Side-chain replacements in a minibinder against ApaG

The target was protein ApaG from Alphaproteobacteria. Its site consisted mainly of beta strands, which offered hydrophobic patches and backbone hydrogen-bonding groups, with a few loops and a helical segment alongside.

Target sequence: MTAHKDDQHMYEETTNGIRVSVRPVYLEDQSSPEDDHYVWAYNVRIENHGEDRVQLINRHWKITDGMGRCQEVRGAGVVGEQPVLAPGDSYEYTSGTPLQTPSGIMMGEYEMERSDGTGFEVTIPAFSLDSPHMSQQIH

Starting binder, a helical design of 77 residues: SKYRAVYKLLNFFKLILKIKKKGHPKAYKEAKEVYEEFNDLVERVIKEKKPKTSKELKELVADEIEKYNQRFMEIFA

Computed backbone of the complex, before any changes:
Amino acid sequence: MTAHKDDQHMYEETTNGIRVSVRPVYLEDQSSPEDDHYVWAYNVRIENHGEDRVQLINRHWKITDGMGRCQEVRGAGVVGEQPVLAPGDSYEYTSGTPLQTPSGIMMGEYEMERSDGTGFEVTIPAFSLDSPHMSQQIH
Amino acid sequence: SKYRAVYKLLNFFKLILKIKKKGHPKAYKEAKEVYEEFNDLVERVIKEKKPKTSKELKELVADEIEKYNQRFMEIFA
């Protein structure tokens, strides 16, 4: 079953004991290449492997399409929540993004807060938004 | 469909709202308002301007597409 690792697109990075894992998936049935409309879902898992309680306060995304156009997204929390993660806890959510090109890149950071109120950044690993239409160049 | 490009974005918003309804009531309510506002605007433009093609409608609401996508993504991205 695992002989096809190329079908597995999972990205991970750990910052100060906080592990962020992302799995993007191209949604063929929600996309329309004829209309320059390409949609991905992405699953994010955030794990606290550290020794202190943390809370996710803010997020920042940079989304770059195949033509180099950038969209930045900032907001409080994730999906309307600011989860508190005790040591050993994890939080998982799924969201989506459209692009006008058959490929792109997402990256970002979470702003976390320790139990003493000090803040720190947690890196969201840069990940590719790939589709079966990437061989089509849009200039 | 005559207005596919704009309605594909609206349908993307509906998909995310359906997925998120159960677990995220505050974010769902905020995003639903963004969706409804954009949908109402699109329907008004169709009635007033009667665009002949999907491309014509897309051009008429190009700034709104960018604005509403940004507002929606700020809630759920």
């Amino acid at each position: 079953m695992t002989a096809h690792k190329d079908d597995q697109h999972m990205y991970e990075e750990t910052t100060n004991g906080i592990r962020v894992s992302v799995r993007p998936v191209y949604l063929e049935d929600q996309s329309s290449p004829e209309d320059d409309h390409y949609v991905w879902a992405y699953n994010v898992r955030i794990e606290n492997h550290g020794e202190d309680r943390v809370q996710l306060i803010n997020r920042h995304w940079k989304i770059t399409d195949g033509m180099g156009r950038c969209q930045e997204v900032r907001g409080a929390g994730v999906v309307g929540e600011q989860p508190v993660l005790a040591p050993g806890d994890s939080y998982e959510y799924t969201s989506g993004t459209p692009l006008q090109t058959p490929s792109g890149i997402m990256m970002g950071e979470y702003e976390m807060e320790r139990s003493d109120g000090t803040g720190f950044e947690v890196t969201i690993p840069a990940f590719s938004l790939d589709s079966p239409h990437m061989s089509q160049q849009i200039h | 469909s005559k207005y596919r490009a704009v309605y594909k974005l609206l349908n993307f918003f509906k998909l995310i709202l359906k997925i998120k309804k159960k677990g995220h009531p505050k974010a769902y309510k905020e995003a639903k308002e963004v969706y409804e506002e954009f949908n109402d605007l699109v329907e008004r433009v169709i009635k007033e301007k009667k665009p002949k093609t999907s491309k014509e409608l897309k051009e008429l609401v190009a700034d709104e597409i960018e604005k509403y996508n940004q507002r929606f993504m700020e809630i759920f991205a």

All structures and changes in binding were computed, and none was checked by experiment. Target residues are labelled as such, and all others belong to the binder. "The parent" means the best design going into a trial.

1. Introduced into the starting design, R4H produced no net change in predicted binding. In the first helix, R4 had formed salt bridges with target E34 and D35 and a hydrogen bond to target S32. Histidine kept only the packing against target D35, which suggested that those polar links added little overall, as is common where water competes for them. The parent stayed.

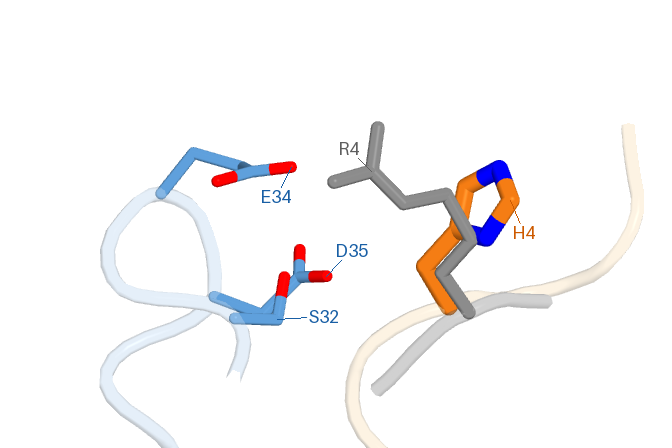
R4H beside target S32, E34 and D35, with the old side chain gray, the new one orange and target residues blue. Here and below, any dashes link polar atoms that lie close in one sampled model; the text follows the consensus of the predictions, so the two can differ.

2. When Q70D was introduced, the predicted verdict for binding was impairment. In the third helix, Q70 had hydrogen-bonded to target Q71 and the backbone of target E72. The variant could not be placed reliably on the target, but the shorter aspartate, whose side chain normally cannot donate a hydrogen bond, probably failed to replace those links. It was dropped.

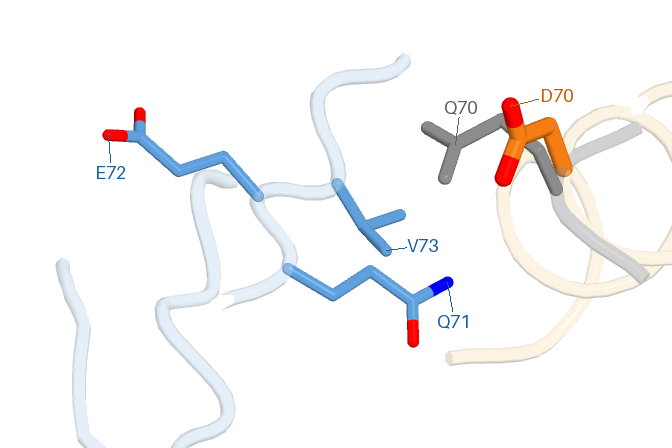
Q70D with target Q71, E72 and V73.

3. Predicted affinity after Q70L was reduced. Again there was no dependable model of the complex. Leucine is close to glutamine in size but has no polar group, so this result and the previous one pointed to a need for the amide's hydrogen bonds. Q70 was retained.

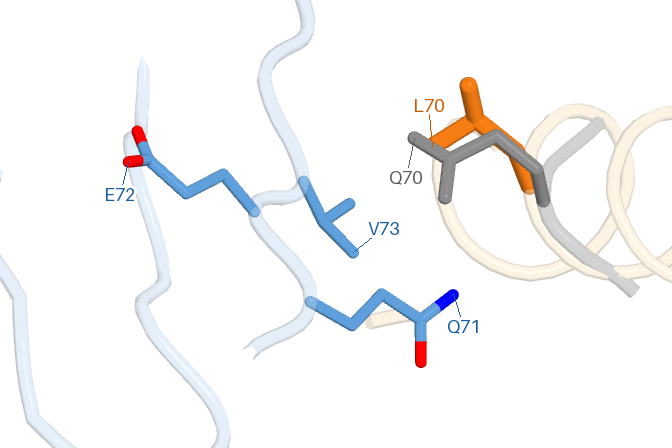
Q70L near target Q71, E72 and V73.

4. Carrying F76I, the binder was greatly improved over the parent in predicted binding. Near the end of the third helix, both residues made a backbone hydrogen bond to target S95. Phenylalanine's packing against target V79 disappeared, as did that of M73 against target P98, so the contacts did not explain the gain. A more compact side chain may simply have fitted better. This variant became the parent.

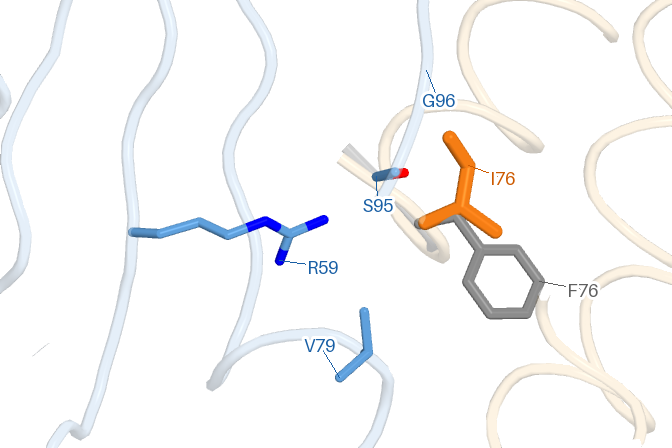
F76I among target R59, V79, S95 and G96.

5. For N69Q/Q70K, the computed binding verdict was unfavorable. Position 69 only grazed target Q71 and P98 with either residue, while lysine at 70 gave up glutamine's hydrogen bonds and merely brushed target E72. That loss was the likelier cause, given the earlier results at 70, although N69Q was never tested alone. Neither replacement was kept.

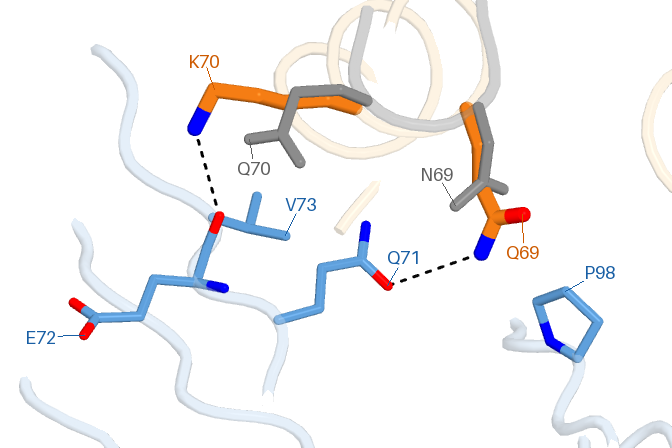
N69Q/Q70K with target Q71, E72, V73 and P98.

6. The R4N/F12H variant was predicted to be a worse binder than the parent. Asparagine traded the salt bridge with target D35 for a hydrogen bond. Histidine at 12, in the first helix, covered the same patch as phenylalanine (target V39, G96, T97 and P98), and A5 and L9 even gained packing. A polar ring may have suited that largely nonpolar patch poorly, but the two effects could not be separated. The pair was discarded.

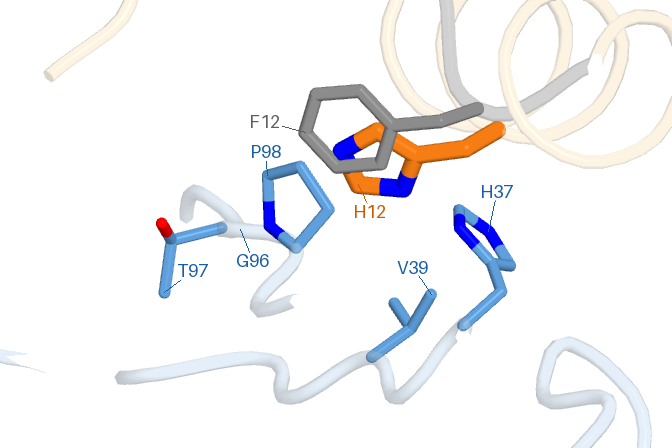
F12H against target H37, V39, G96, T97 and P98.

7. Introduced into the parent, A77R produced a large loss in predicted binding. The C-terminal alanine had sat just within reach of target Y42, R59, W61, V73, Y93 and S95. Arginine yielded no trustworthy bound structure, so crowding among the aromatic rings and repulsion from target R59 were only possible explanations. A77 stayed.

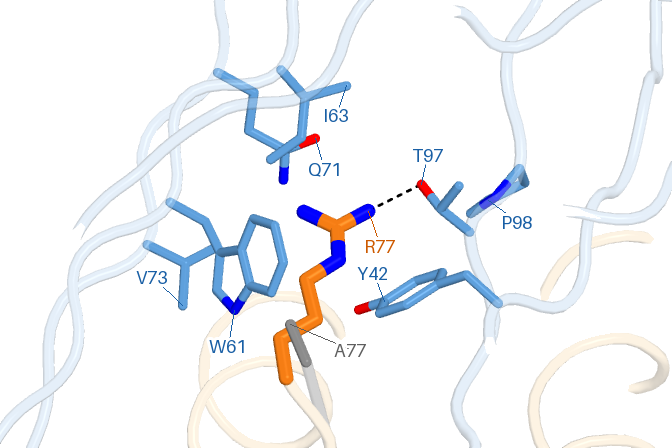
A77R with target Y42, W61, I63, V73 and their neighbors.

8. When R4H/L9V was introduced, the predicted verdict was improvement. Histidine replaced the salt bridge to target D35 with a hydrogen bond and packing, and A5 also settled against that residue. L9 had skimmed target H37 and P98, whereas valine skimmed only the former. R4H had been neutral in an earlier parent, so the smaller residue at 9, or the combination, may have helped seat the first helix. Both were carried forward.

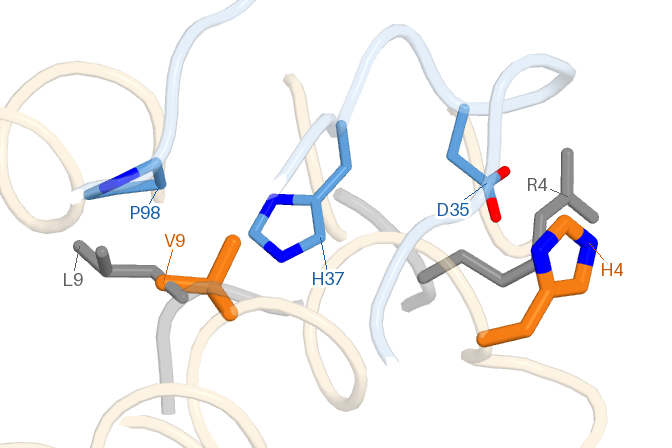
R4H/L9V beside target D35, H37 and P98.

9. Computed affinity after I76M was sharply reduced. The backbone hydrogen bond to target S95 persisted, leaving no explanation in the contacts. Since phenylalanine and methionine both fared much worse than isoleucine, the position seemed to prefer a compact, branched shape, and hydrophobicity alone was not enough. I76 was retained.

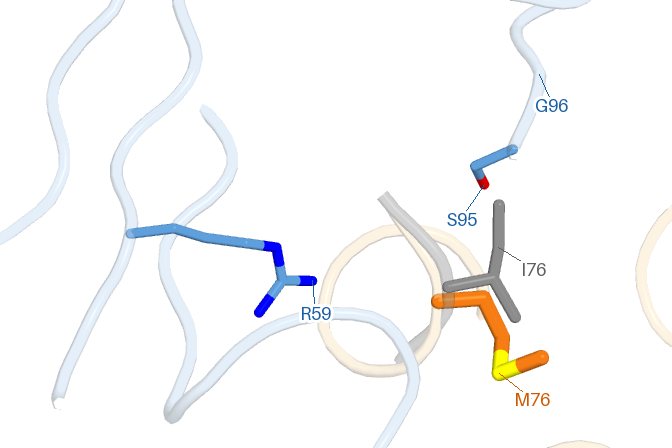
I76M near target R59, S95 and G96.

10. Carrying M73R, the binder was severely impaired in predicted binding relative to the parent. From the third helix, M73 had rested on target V73 and T97 while its backbone hydrogen-bonded to target R59. No reliable binding geometry emerged for arginine. Putting a positive charge into that packed spot, near a target arginine, was plausibly costly. The replacement was rejected.

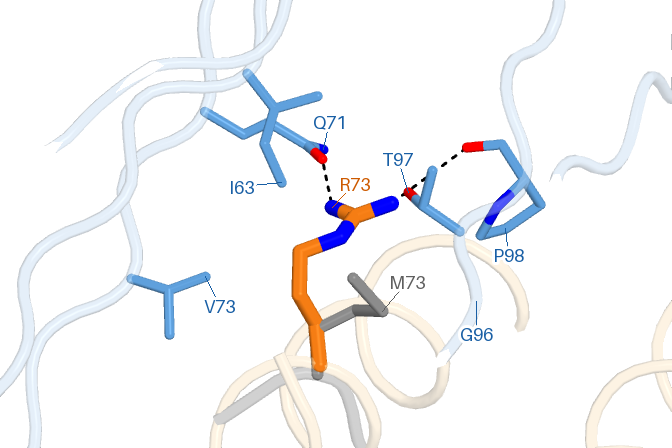
M73R among target I63, Q71, V73, G96, T97 and P98.

11. For K8L, the predicted binding verdict was strongly favorable. Leucine preserved lysine's packing against target S32 and H37 and the backbone hydrogen bond to target H37, and it also reached target D35. Meanwhile, H4 and A5 stopped packing against target D35, and I16 drew away from target G96. Lysine had made no salt bridge, so removing an unpaired charge from the interface may have outweighed those losses. This became the parent.

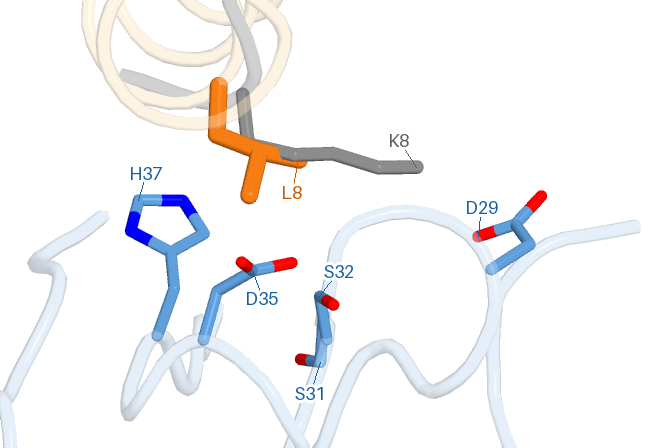
K8L with target D29, S31, S32, D35 and H37.

12. The H4R/A77W variant looked, in the predictions, like a worse binder than the parent. Arginine regained its links to target S32 and D35, and tryptophan packed widely, including against target Y42, W61, I63, V73 and T97. However, M73 lost its hold on target R59, V73 and T97, gaining target P98 instead. The bulky ring may have displaced the methionine, although the trial did not isolate A77W. Both were dropped.

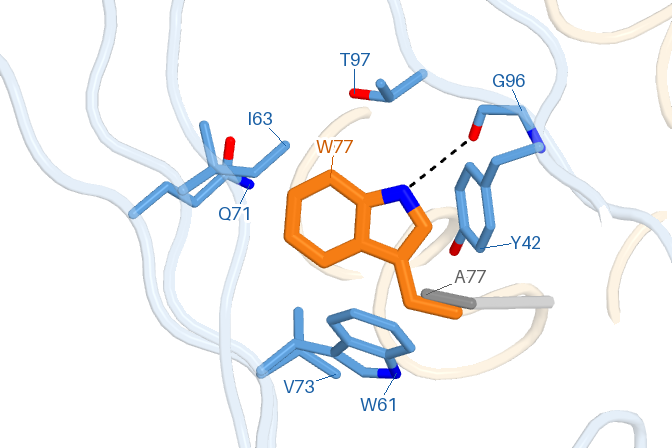
A77W amid target Y42, W61, I63, Q71, V73, G96 and T97.

13. Introduced into the parent, A27E/A77N produced a loss in predicted binding. Position 27, in the second helix, lay against target V79 either way. Asparagine added hydrogen bonds to target Y42, S95 and the backbone of target G96, but the backbone bond to target Y93 disappeared. Among other shifts, M73 again lost target R59 and V73. Enlarging residue 77 may have disturbed the methionine once more, though the new charge at 27 could also have mattered. The parent stayed.

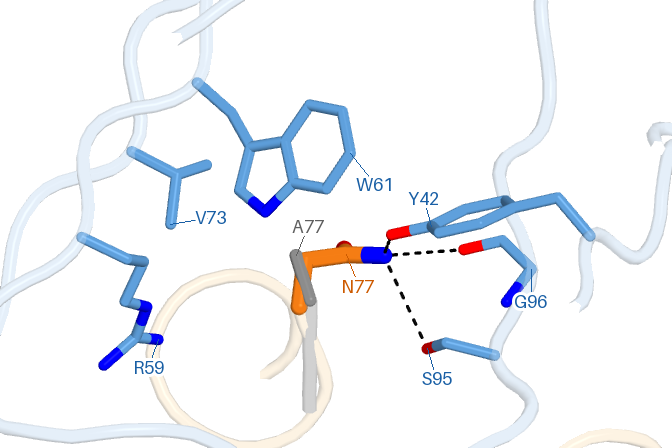
A77N beside target Y42, R59, W61, V73, S95 and G96.

14. When A5E was introduced, the computed verdict for binding was essentially no change. Alanine had made only glancing contact with target D35, and glutamate brought a like charge close to it, while I16 regained target G96. The repulsion was perhaps screened by water or offset by that packing. A5E was not kept.

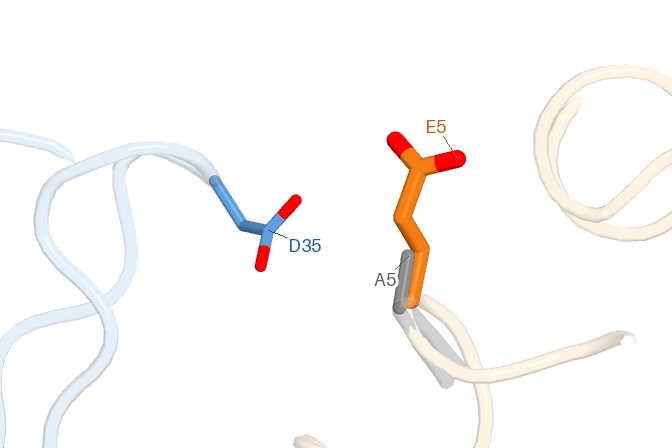
A5E next to target D35.

15. Predicted affinity after L8A/K20E was improved. Alanine kept the packing and backbone hydrogen bond with target H37 but no longer reached target S32 or D35. H4 and A5 packed against target D35 again, and I16 against target G96. Glutamate at 20, further along the first helix, lost lysine's packing with target V79 and its hydrogen bond to the backbone of target T94. E74 also lost its packing with target V73, and A77 its bond to target W61. Better seating of the first helix might have outweighed these losses, but neither replacement could be credited alone. Both were carried forward.

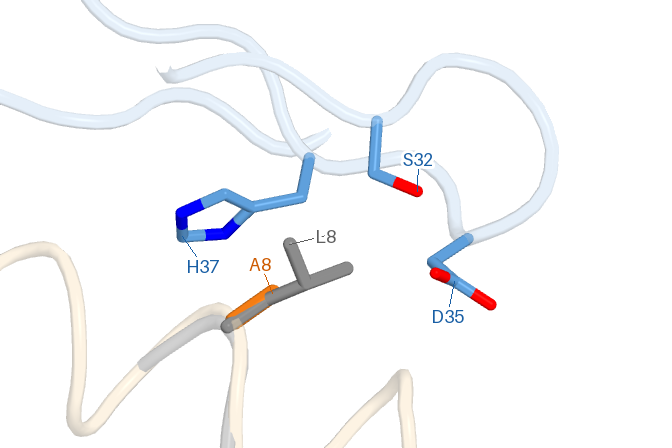
L8A with target S32, D35 and H37.

16. Carrying L15W, the binder was about level with the parent in predicted binding. Leucine in the first helix had leaned on target Q30, and tryptophan extended that contact to target L27 and A41. M73 gained target P98, while I19 lost target T94. The wider footprint apparently brought no net benefit, and L15 stayed.

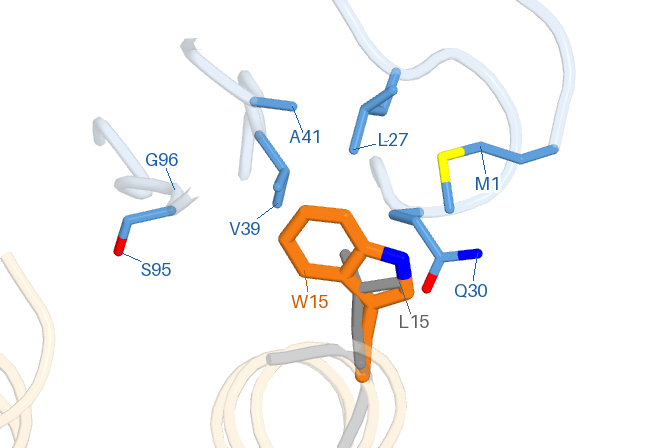
L15W with target L27, Q30, A41 and surrounding residues.

The best design overall came from trial 15. It differed from the start by R4H/K8A/L9V/K20E/F76I and was predicted to bind far better, with a confidently modelled interface.

Final sequence: SKYHAVYAVLNFFKLILKIEKKGHPKAYKEAKEVYEEFNDLVERVIKEKKPKTSKELKELVADEIEKYNQRFMEIIA

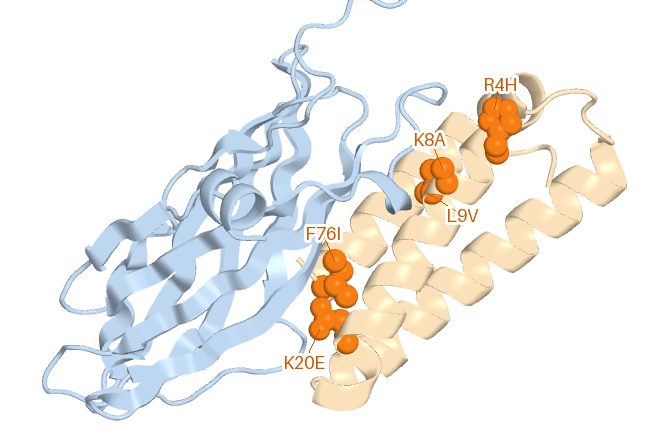
The final complex, with the target pale blue, the binder pale orange and side chains that differ from the start as orange spheres.

For this target, the predictions favored a closely fitted third helix. That meant glutamine at 70 to hydrogen-bond with target Q71 and E72, methionine at 73 against target V73 and T97, and compact, branched isoleucine at 76 beside target S95. A small alanine suited position 77, where the backbone joined those of M73 and E74 in bonding to target R59. Along the first helix, they favored phenylalanine at 12 over the patch around target V39 and P98, and an uncharged residue at 8 beside target H37. H4, V9, A8 and E20 were supported only as members of paired replacements.

The predictions argued against losing the amide at 70, placing arginine at 73, or using phenylalanine or methionine at 76. Every variant that enlarged residue 77 also fared worse, as did the one with a polar ring at 12. Extra contacts alone were a poor guide to predicted affinity, particularly when they came at the expense of those made by M73.